Scientist: An exposed strand edge offers backbone hydrogen bonds, but a binder must also suit the mix of greasy and polar side chains beside it. That is the problem on the bacterial RNA chaperone Hfq.

The target sequence is: MSTPADRQSASNLQDVFLNGARRERLRVTVRLMDGTEVCGRIKSFDRYALLVEHDESDVLLFKHAVATIRPRASAGPDPAAGG

The starting minibinder, 94 residues long, is: SMFLRKVEGVLKEPLRRRPRASLEVMREGGVKYVKAVTMPGPEAVQVNIVIKKSGEVEVEIRPLGGKAVSEAERRRMVRYIREHMQEVVDEMRQ

The two are predicted to dock like this:
């Protein structure tokens, strides 16, 4: 059973991750193939691209340009730094 | 968004040999600034599009790779993008 189900599984894992990040309004850090990073919330996505919202900017990132997407660790490891 | 979709559509043909990496839109003071960056490489470019409050469209293409874009190619790309973006802007305003 490594045929259509495996291909659908890879697509489903990507969709599950992206939908989860969008639904939970998580901040993500997207690292591009040129090494630059875009940080923001995933607004929407399709097969080819992600729409990331950062303050006054909307950034459409093409998936073939994306190296990694990682959730930002919530409010970061230093919300207690203010105390 | 509808605007980002239209911008992506305008850029498809002039950048067909340069896969796009990102497309960013920023709004400030009634002006829209669009920055499109292609995948890294010797022919990489950045396309800057400014849509003024008047609706006038300005286009600039900056090489990002080590290879210069020929002036003729640059002019063709600028003209194509400006004309098609002007149509988008005019349609959105009325």
């Amino acid at each position: 059973m490594s045929t259509p189900a495996d291909r659908q599984s890879a697509s489903n894992l990507q969709d599950v991750f992206l939908n989860g990040a969008r639904r939970e309004r998580l901040r993500v850090t997207v690292r591009l193939m040129d090494g630059t990073e875009v940080c923001g919330r995933i607004k929407s996505f399709d097969r080819y691209a992600l729409l990331v919202e950062h303050d006054e900017s909307d950034v459409l990132l093409f998936k073939h340009a994306v190296a990694t997407i990682r959730p930002r660790a919530s409010a970061g490891p230093d919300p207690a730094a203010g105390g | 968004s509808m605007f980002l979709r239209k911008v992506e559509g305008v850029l498809k043909e002039p950048l067909r040999r340069r896969p796009r990496a990102s497309l960013e839109v920023m709004r400030e003071g009634g002006v829209k600034y669009v920055k499109a960056v292609t995948m890294p490489g010797p022919e990489a470019v950045q396309v800057n599009i400014v849509i003024k409050k008047s609706g006038e469209v300005e286009v600039e293409i900056r090489p990002l790779g080590g290879k210069a874009v020929s002036e003729a190619e640059r002019r063709r790309m600028v003209r194509y993008i400006r004309e098609h973006m002007q149509e988008v802007v005019d349609e959105m305003r009325q």

How do they meet?

Colleague: The binder's first strand pairs with that edge, its A21, L23 and V25 making backbone hydrogen bonds to target F62, L60 and D58. The binder's first helix and its loops add side-chain contacts. All the structures and outcomes here are computed predictions, untested by experiment.

Scientist: What does E24I, in the binder's first strand, do?

Colleague: Computed binding goes down. Binder E24 hydrogen-bonds to target S57 and rests against S57 and V59, while the variant has no reliable placement. Isoleucine cannot make that side-chain hydrogen bond, which may explain the loss.

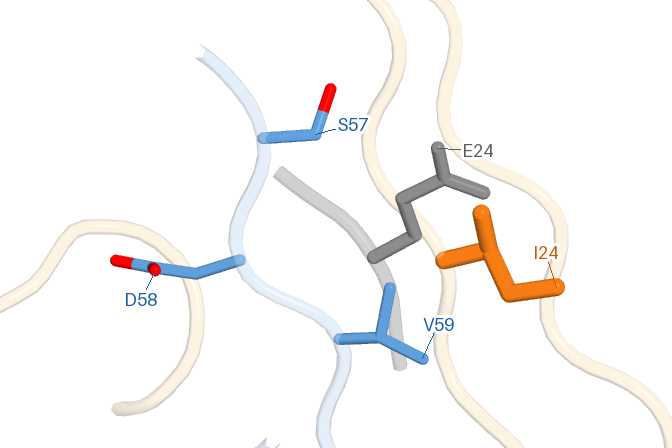
E24I beside target S57, D58 and V59, with the old side chain gray, the new one orange and target residues blue. Here and below, any dashes link polar atoms that lie close in one sampled model; the description keeps to bonds found in a majority of the models.

Scientist: And L23K, next door?

Colleague: The modelled interaction gets far weaker. Binder L23 lies against target L60 as well as pairing with its backbone, and with lysine no dependable complex emerges. A charge is probably costly on this hydrophobic patch.

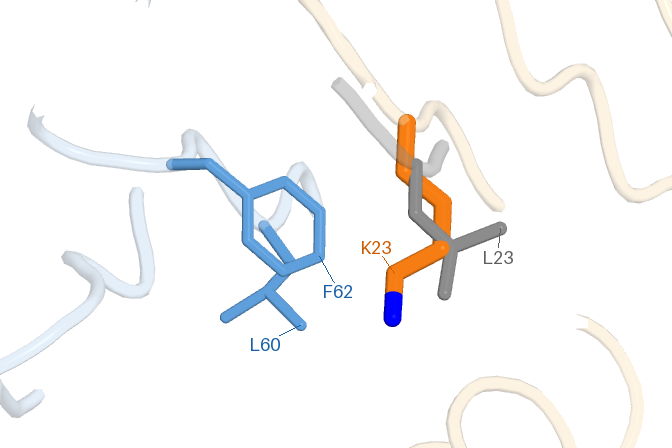
L23K overlaid on the earlier design's pose, with target L60 and F62.

Scientist: What about S22G in the same strand?

Colleague: It is predicted to bind much worse. Binder S22 only grazes target V59 through F62, yet the variant's position becomes uncertain. Lost contacts explain little, but glycine's flexibility may loosen the pairing strand.

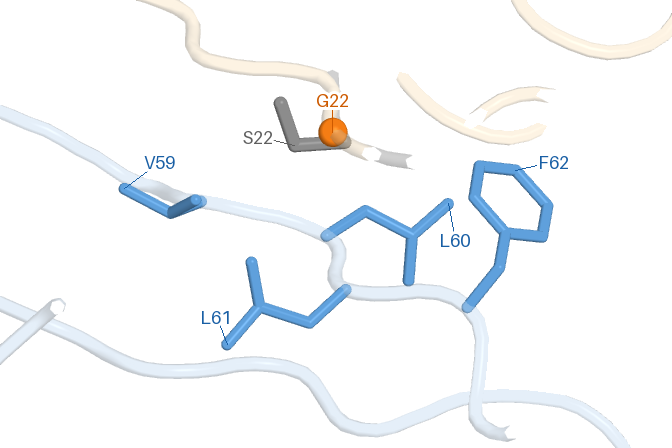
S22G overlaid on the earlier design's pose, with target V59 through F62.

Scientist: How does A21W fare?

Colleague: Computed binding drops sharply. Binder A21 pairs with the backbone of target F62, and the variant finds no convincing fit. The large, rigid indole may lack room at this end of the strand.

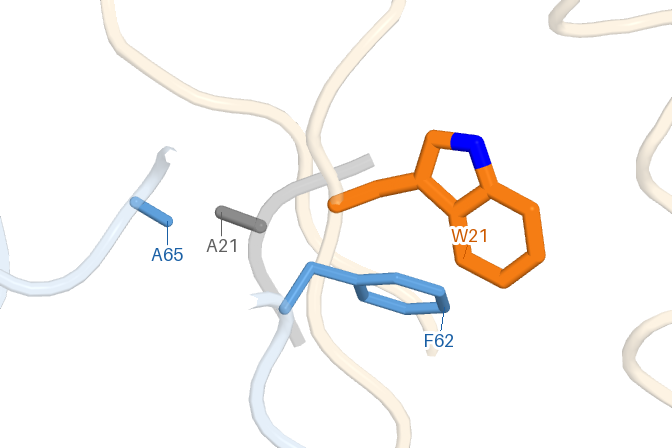
A21W overlaid on the earlier design's pose, with target F62 and A65.

Scientist: Back at binder position 24, what does E24L give?

Colleague: A much weaker modelled interaction, with no trustworthy arrangement of the complex. Like isoleucine, leucine has no polar group for target S57, and added hydrophobicity near V59 apparently does not compensate.

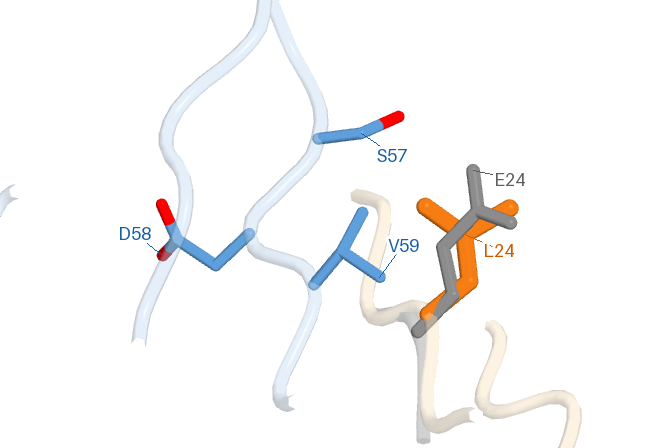
E24L overlaid on the earlier design's pose, with target S57, D58 and V59.

Scientist: What happens with E8A, in the binder's first helix?

Colleague: Predicted binding is far worse, so the start remains the best design so far. Binder E8 leans on target L60 and F62, whereas the variant cannot be placed reliably. Glutamate's methylene groups may cover surface that alanine cannot reach.

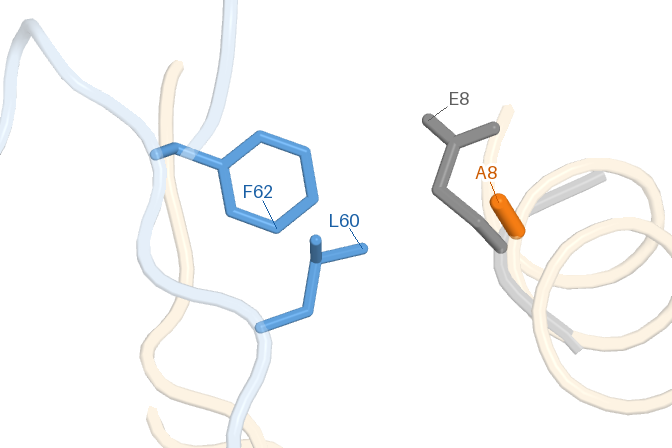
E8A overlaid on the earlier design's pose, with target L60 and F62.

Scientist: And L23I, in the strand?

Colleague: Computed binding goes up greatly, making this the best design so far. Binder I23 keeps the backbone bond and packing with target L60 and also reaches F62, while binder L4 now meets target L60. Isoleucine's branching near the backbone favors strands and may fit this patch more closely.

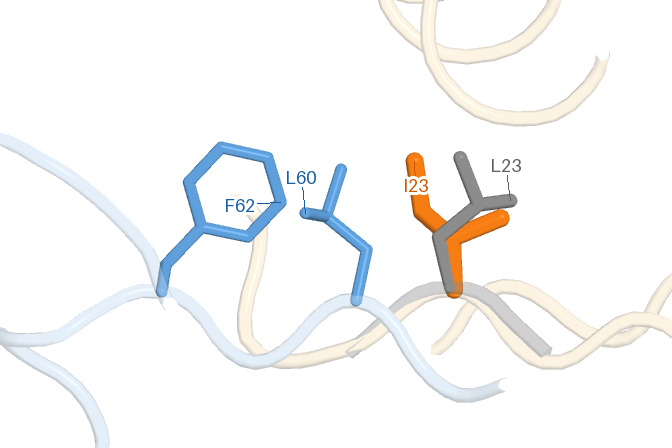
L23I with target L60 and F62.

Scientist: With I23 carried forward, what does S22G do?

Colleague: The modelled interaction gets much weaker. Binder G22 still brushes target L60, L61 and F62 but no longer V59, and binder P40 loses its contact with target D34. A similar loss in both backgrounds supports the idea that this strand needs stiffness here.

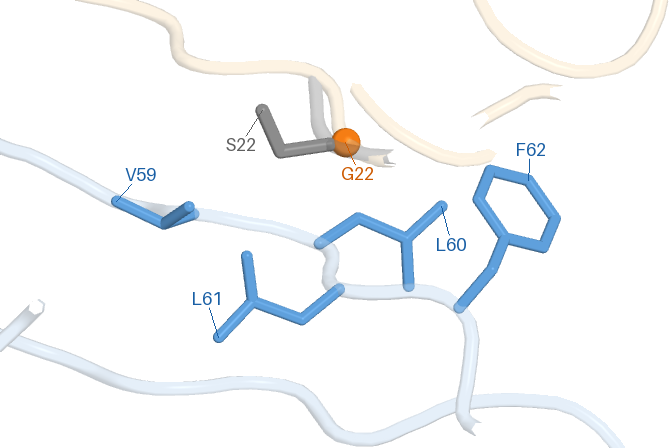
S22G with target V59, L60, L61 and F62.

Scientist: What about P40L, in a binder loop?

Colleague: That variant is predicted to bind far worse. Proline sits against target D34, and leucine leaves the docking uncertain. The proline ring may hold the loop in a shape that suits the target.

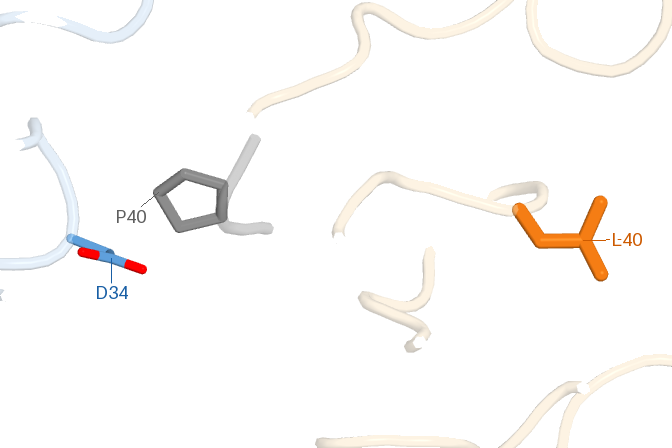
P40L overlaid on the earlier design's pose, with target D34.

Scientist: How does M26R, farther along the binder's first strand, compare?

Colleague: The modelled interaction gets stronger, and R26 joins I23 in the best design so far. Methionine rests on target S57, while arginine only skims E56 and S57. Positive charge may suit the acidic target residues E56 and D58, although no salt bridge from R26 appears.

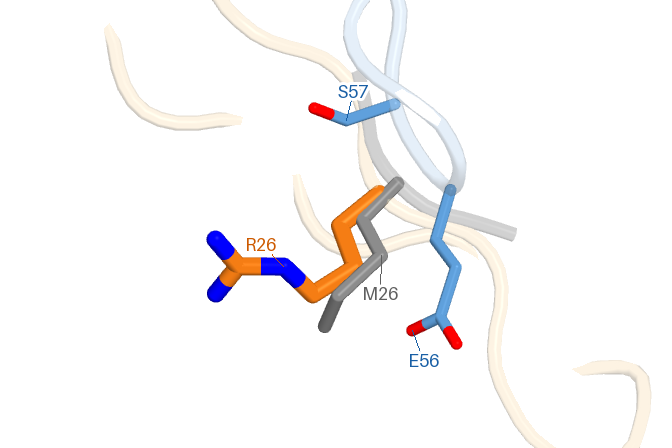
M26R with target E56 and S57.

Scientist: And the charge reversal K67E?

Colleague: Computed binding stays about level, so the substitution is not kept. Neither side chain at this binder loop position makes lasting contact with the target, which probably explains the indifference.

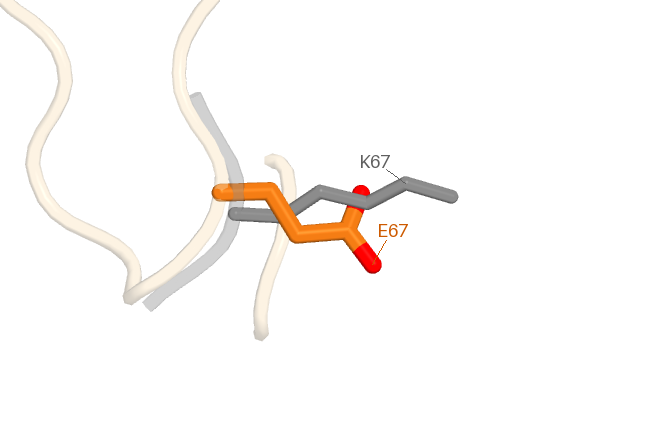
K67E, with no target residue near enough to draw.

Scientist: What does R20L do, in the loop just before the binder's first strand?

Colleague: It is predicted to bind better and is added to the best design so far. Both residues lie against target F62 and make a backbone hydrogen bond to H64, while binder I23 loses its packing against target L60. Those contacts do not explain the gain, though leucine may be a better hydrophobic partner for the phenyl ring.

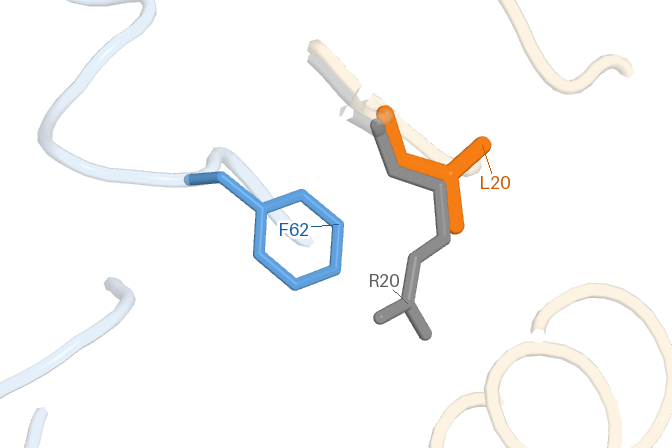
R20L with target F62.

Scientist: On that R20L/L23I/M26R background, what about S22A?

Colleague: The modelled interaction hardly changes, and serine stays. Alanine makes the same glancing contacts with target V59 through F62. The hydroxyl therefore seems dispensable, and glycine's penalty more likely comes from having no beta carbon.

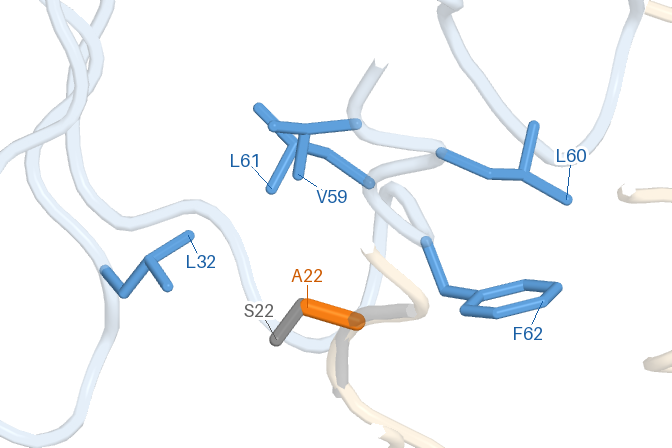
S22A with target L32 and V59 through F62.

Scientist: And R5H, in the binder's first helix?

Colleague: Computed binding is about the same, so arginine remains. Histidine gives up the salt bridge to target D46 but still touches L60, suggesting that this charge pair adds little overall.

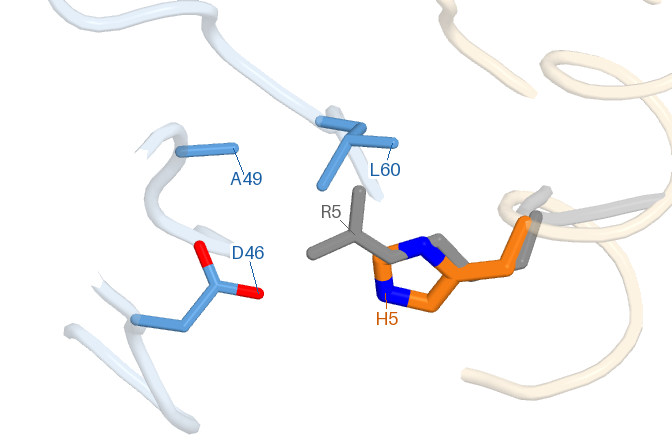
R5H with target D46, A49 and L60.

Scientist: What comes of I23T?

Colleague: Computed binding falls steeply. Binder T23 preserves the backbone bond to target L60 but loses the packing against F62. Threonine branches as isoleucine does but is smaller and polar, so strand preference seems insufficient without hydrophobic bulk.

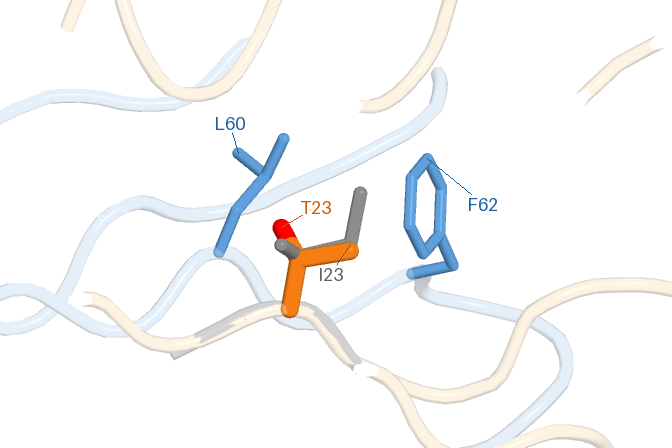
I23T with target L60 and F62.

Scientist: How about L20Y?

Colleague: The variant is predicted to bind much worse. Tyrosine retains the contact with target F62 and the backbone hydrogen bond to H64, so the contacts offer no explanation. Its broad ring or hydroxyl may fit less comfortably than leucine.

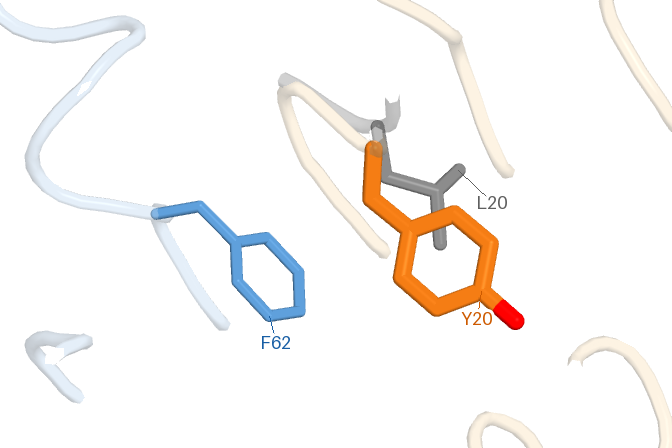
L20Y with target F62.

Scientist: What does A21M do?

Colleague: It leaves the modelled interaction about as strong and is not carried forward. Binder M21 keeps the backbone bond to target F62 and adds contacts with L32, D34 and A65, while binder I23 regains its packing on target L60. Flexible methionine may fit where tryptophan cannot, with the cost of ordering it perhaps offsetting the added contacts.

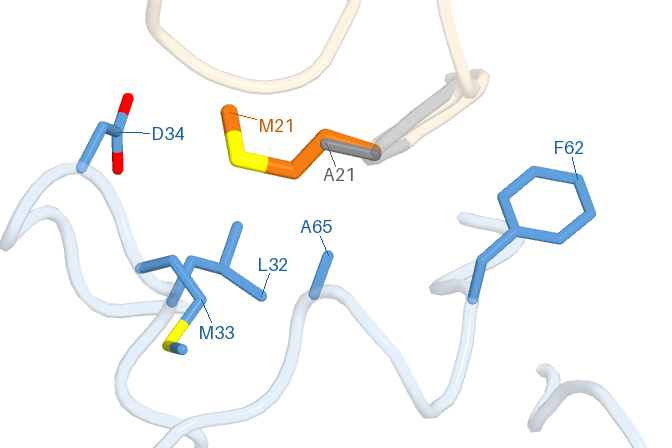
A21M with target L32, M33, D34, F62 and A65.

Scientist: And A21G?

Colleague: Predicted binding is essentially unchanged, and alanine stays. The backbone bond to target F62 survives without a side chain. Glycine may be easier to accommodate at the start of the strand than at binder position 22.

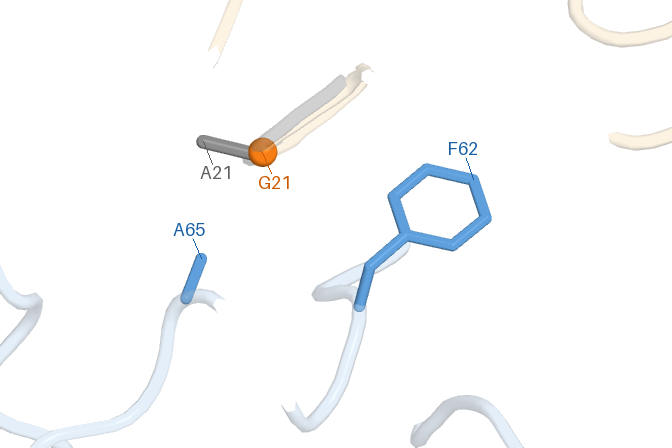
A21G with target F62 and A65.

Scientist: What happens with E24Q?

Colleague: Computed binding holds roughly steady, so glutamate is retained. Glutamine no longer packs against target S57 but keeps the hydrogen bond to it and the contact with V59. Taken with isoleucine and leucine, this suggests that hydrogen bonding matters more here than charge.

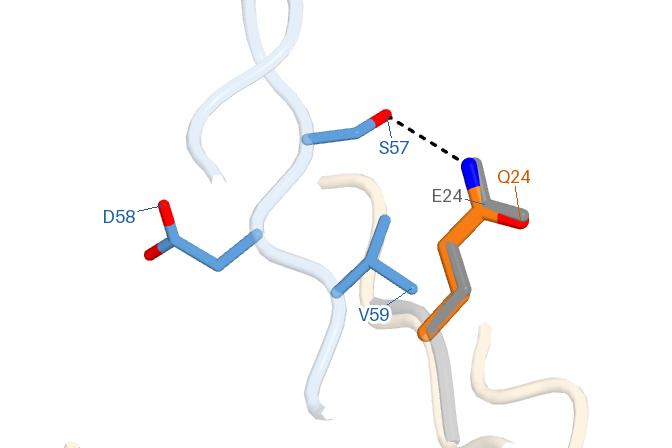
E24Q with target S57, D58 and V59.

Scientist: Which design ranks highest overall?

Colleague: R20L/L23I/M26R, which has a confidently modelled interface and is predicted to bind far better than the start.

Its sequence is: SMFLRKVEGVLKEPLRRRPLASIEVRREGGVKYVKAVTMPGPEAVQVNIVIKKSGEVEVEIRPLGGKAVSEAERRRMVRYIREHMQEVVDEMRQ

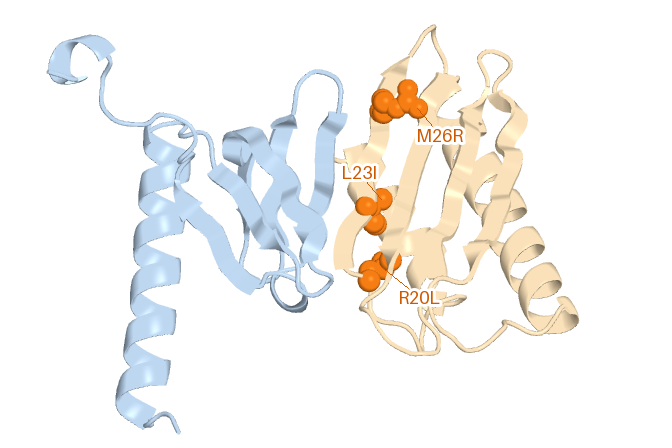
The whole final complex, with the target pale blue, the binder pale orange and the side chains changed by R20L/L23I/M26R as orange spheres.

Scientist: So what does this target want from a binder?

Colleague: The predictions favor a strand whose positions 21, 23 and 25 pair with target F62, L60 and D58, with hydrophobic cover around target L60 and F62. Among the binder residues compared, that means isoleucine at 23, leucine at 20 and more reach than alanine offers at 8. They also favor a hydrogen-bonding glutamate or glutamine at 24, serine or alanine at 22, arginine at 26 and proline at 40. Position 21 accepts glycine, alanine or methionine.

In the final model, binder L4 and R5 also cover target L60, binder R27 forms a salt bridge with target D58, and binder M39 lies against target M33, H64 and A65, though no variant probes L4, R27 or M39. In the binder, the predictions argue against lysine or threonine at 23, glycine at 22, aliphatic residues at 24, tryptophan at 21, tyrosine at 20, alanine at 8 and leucine at 40.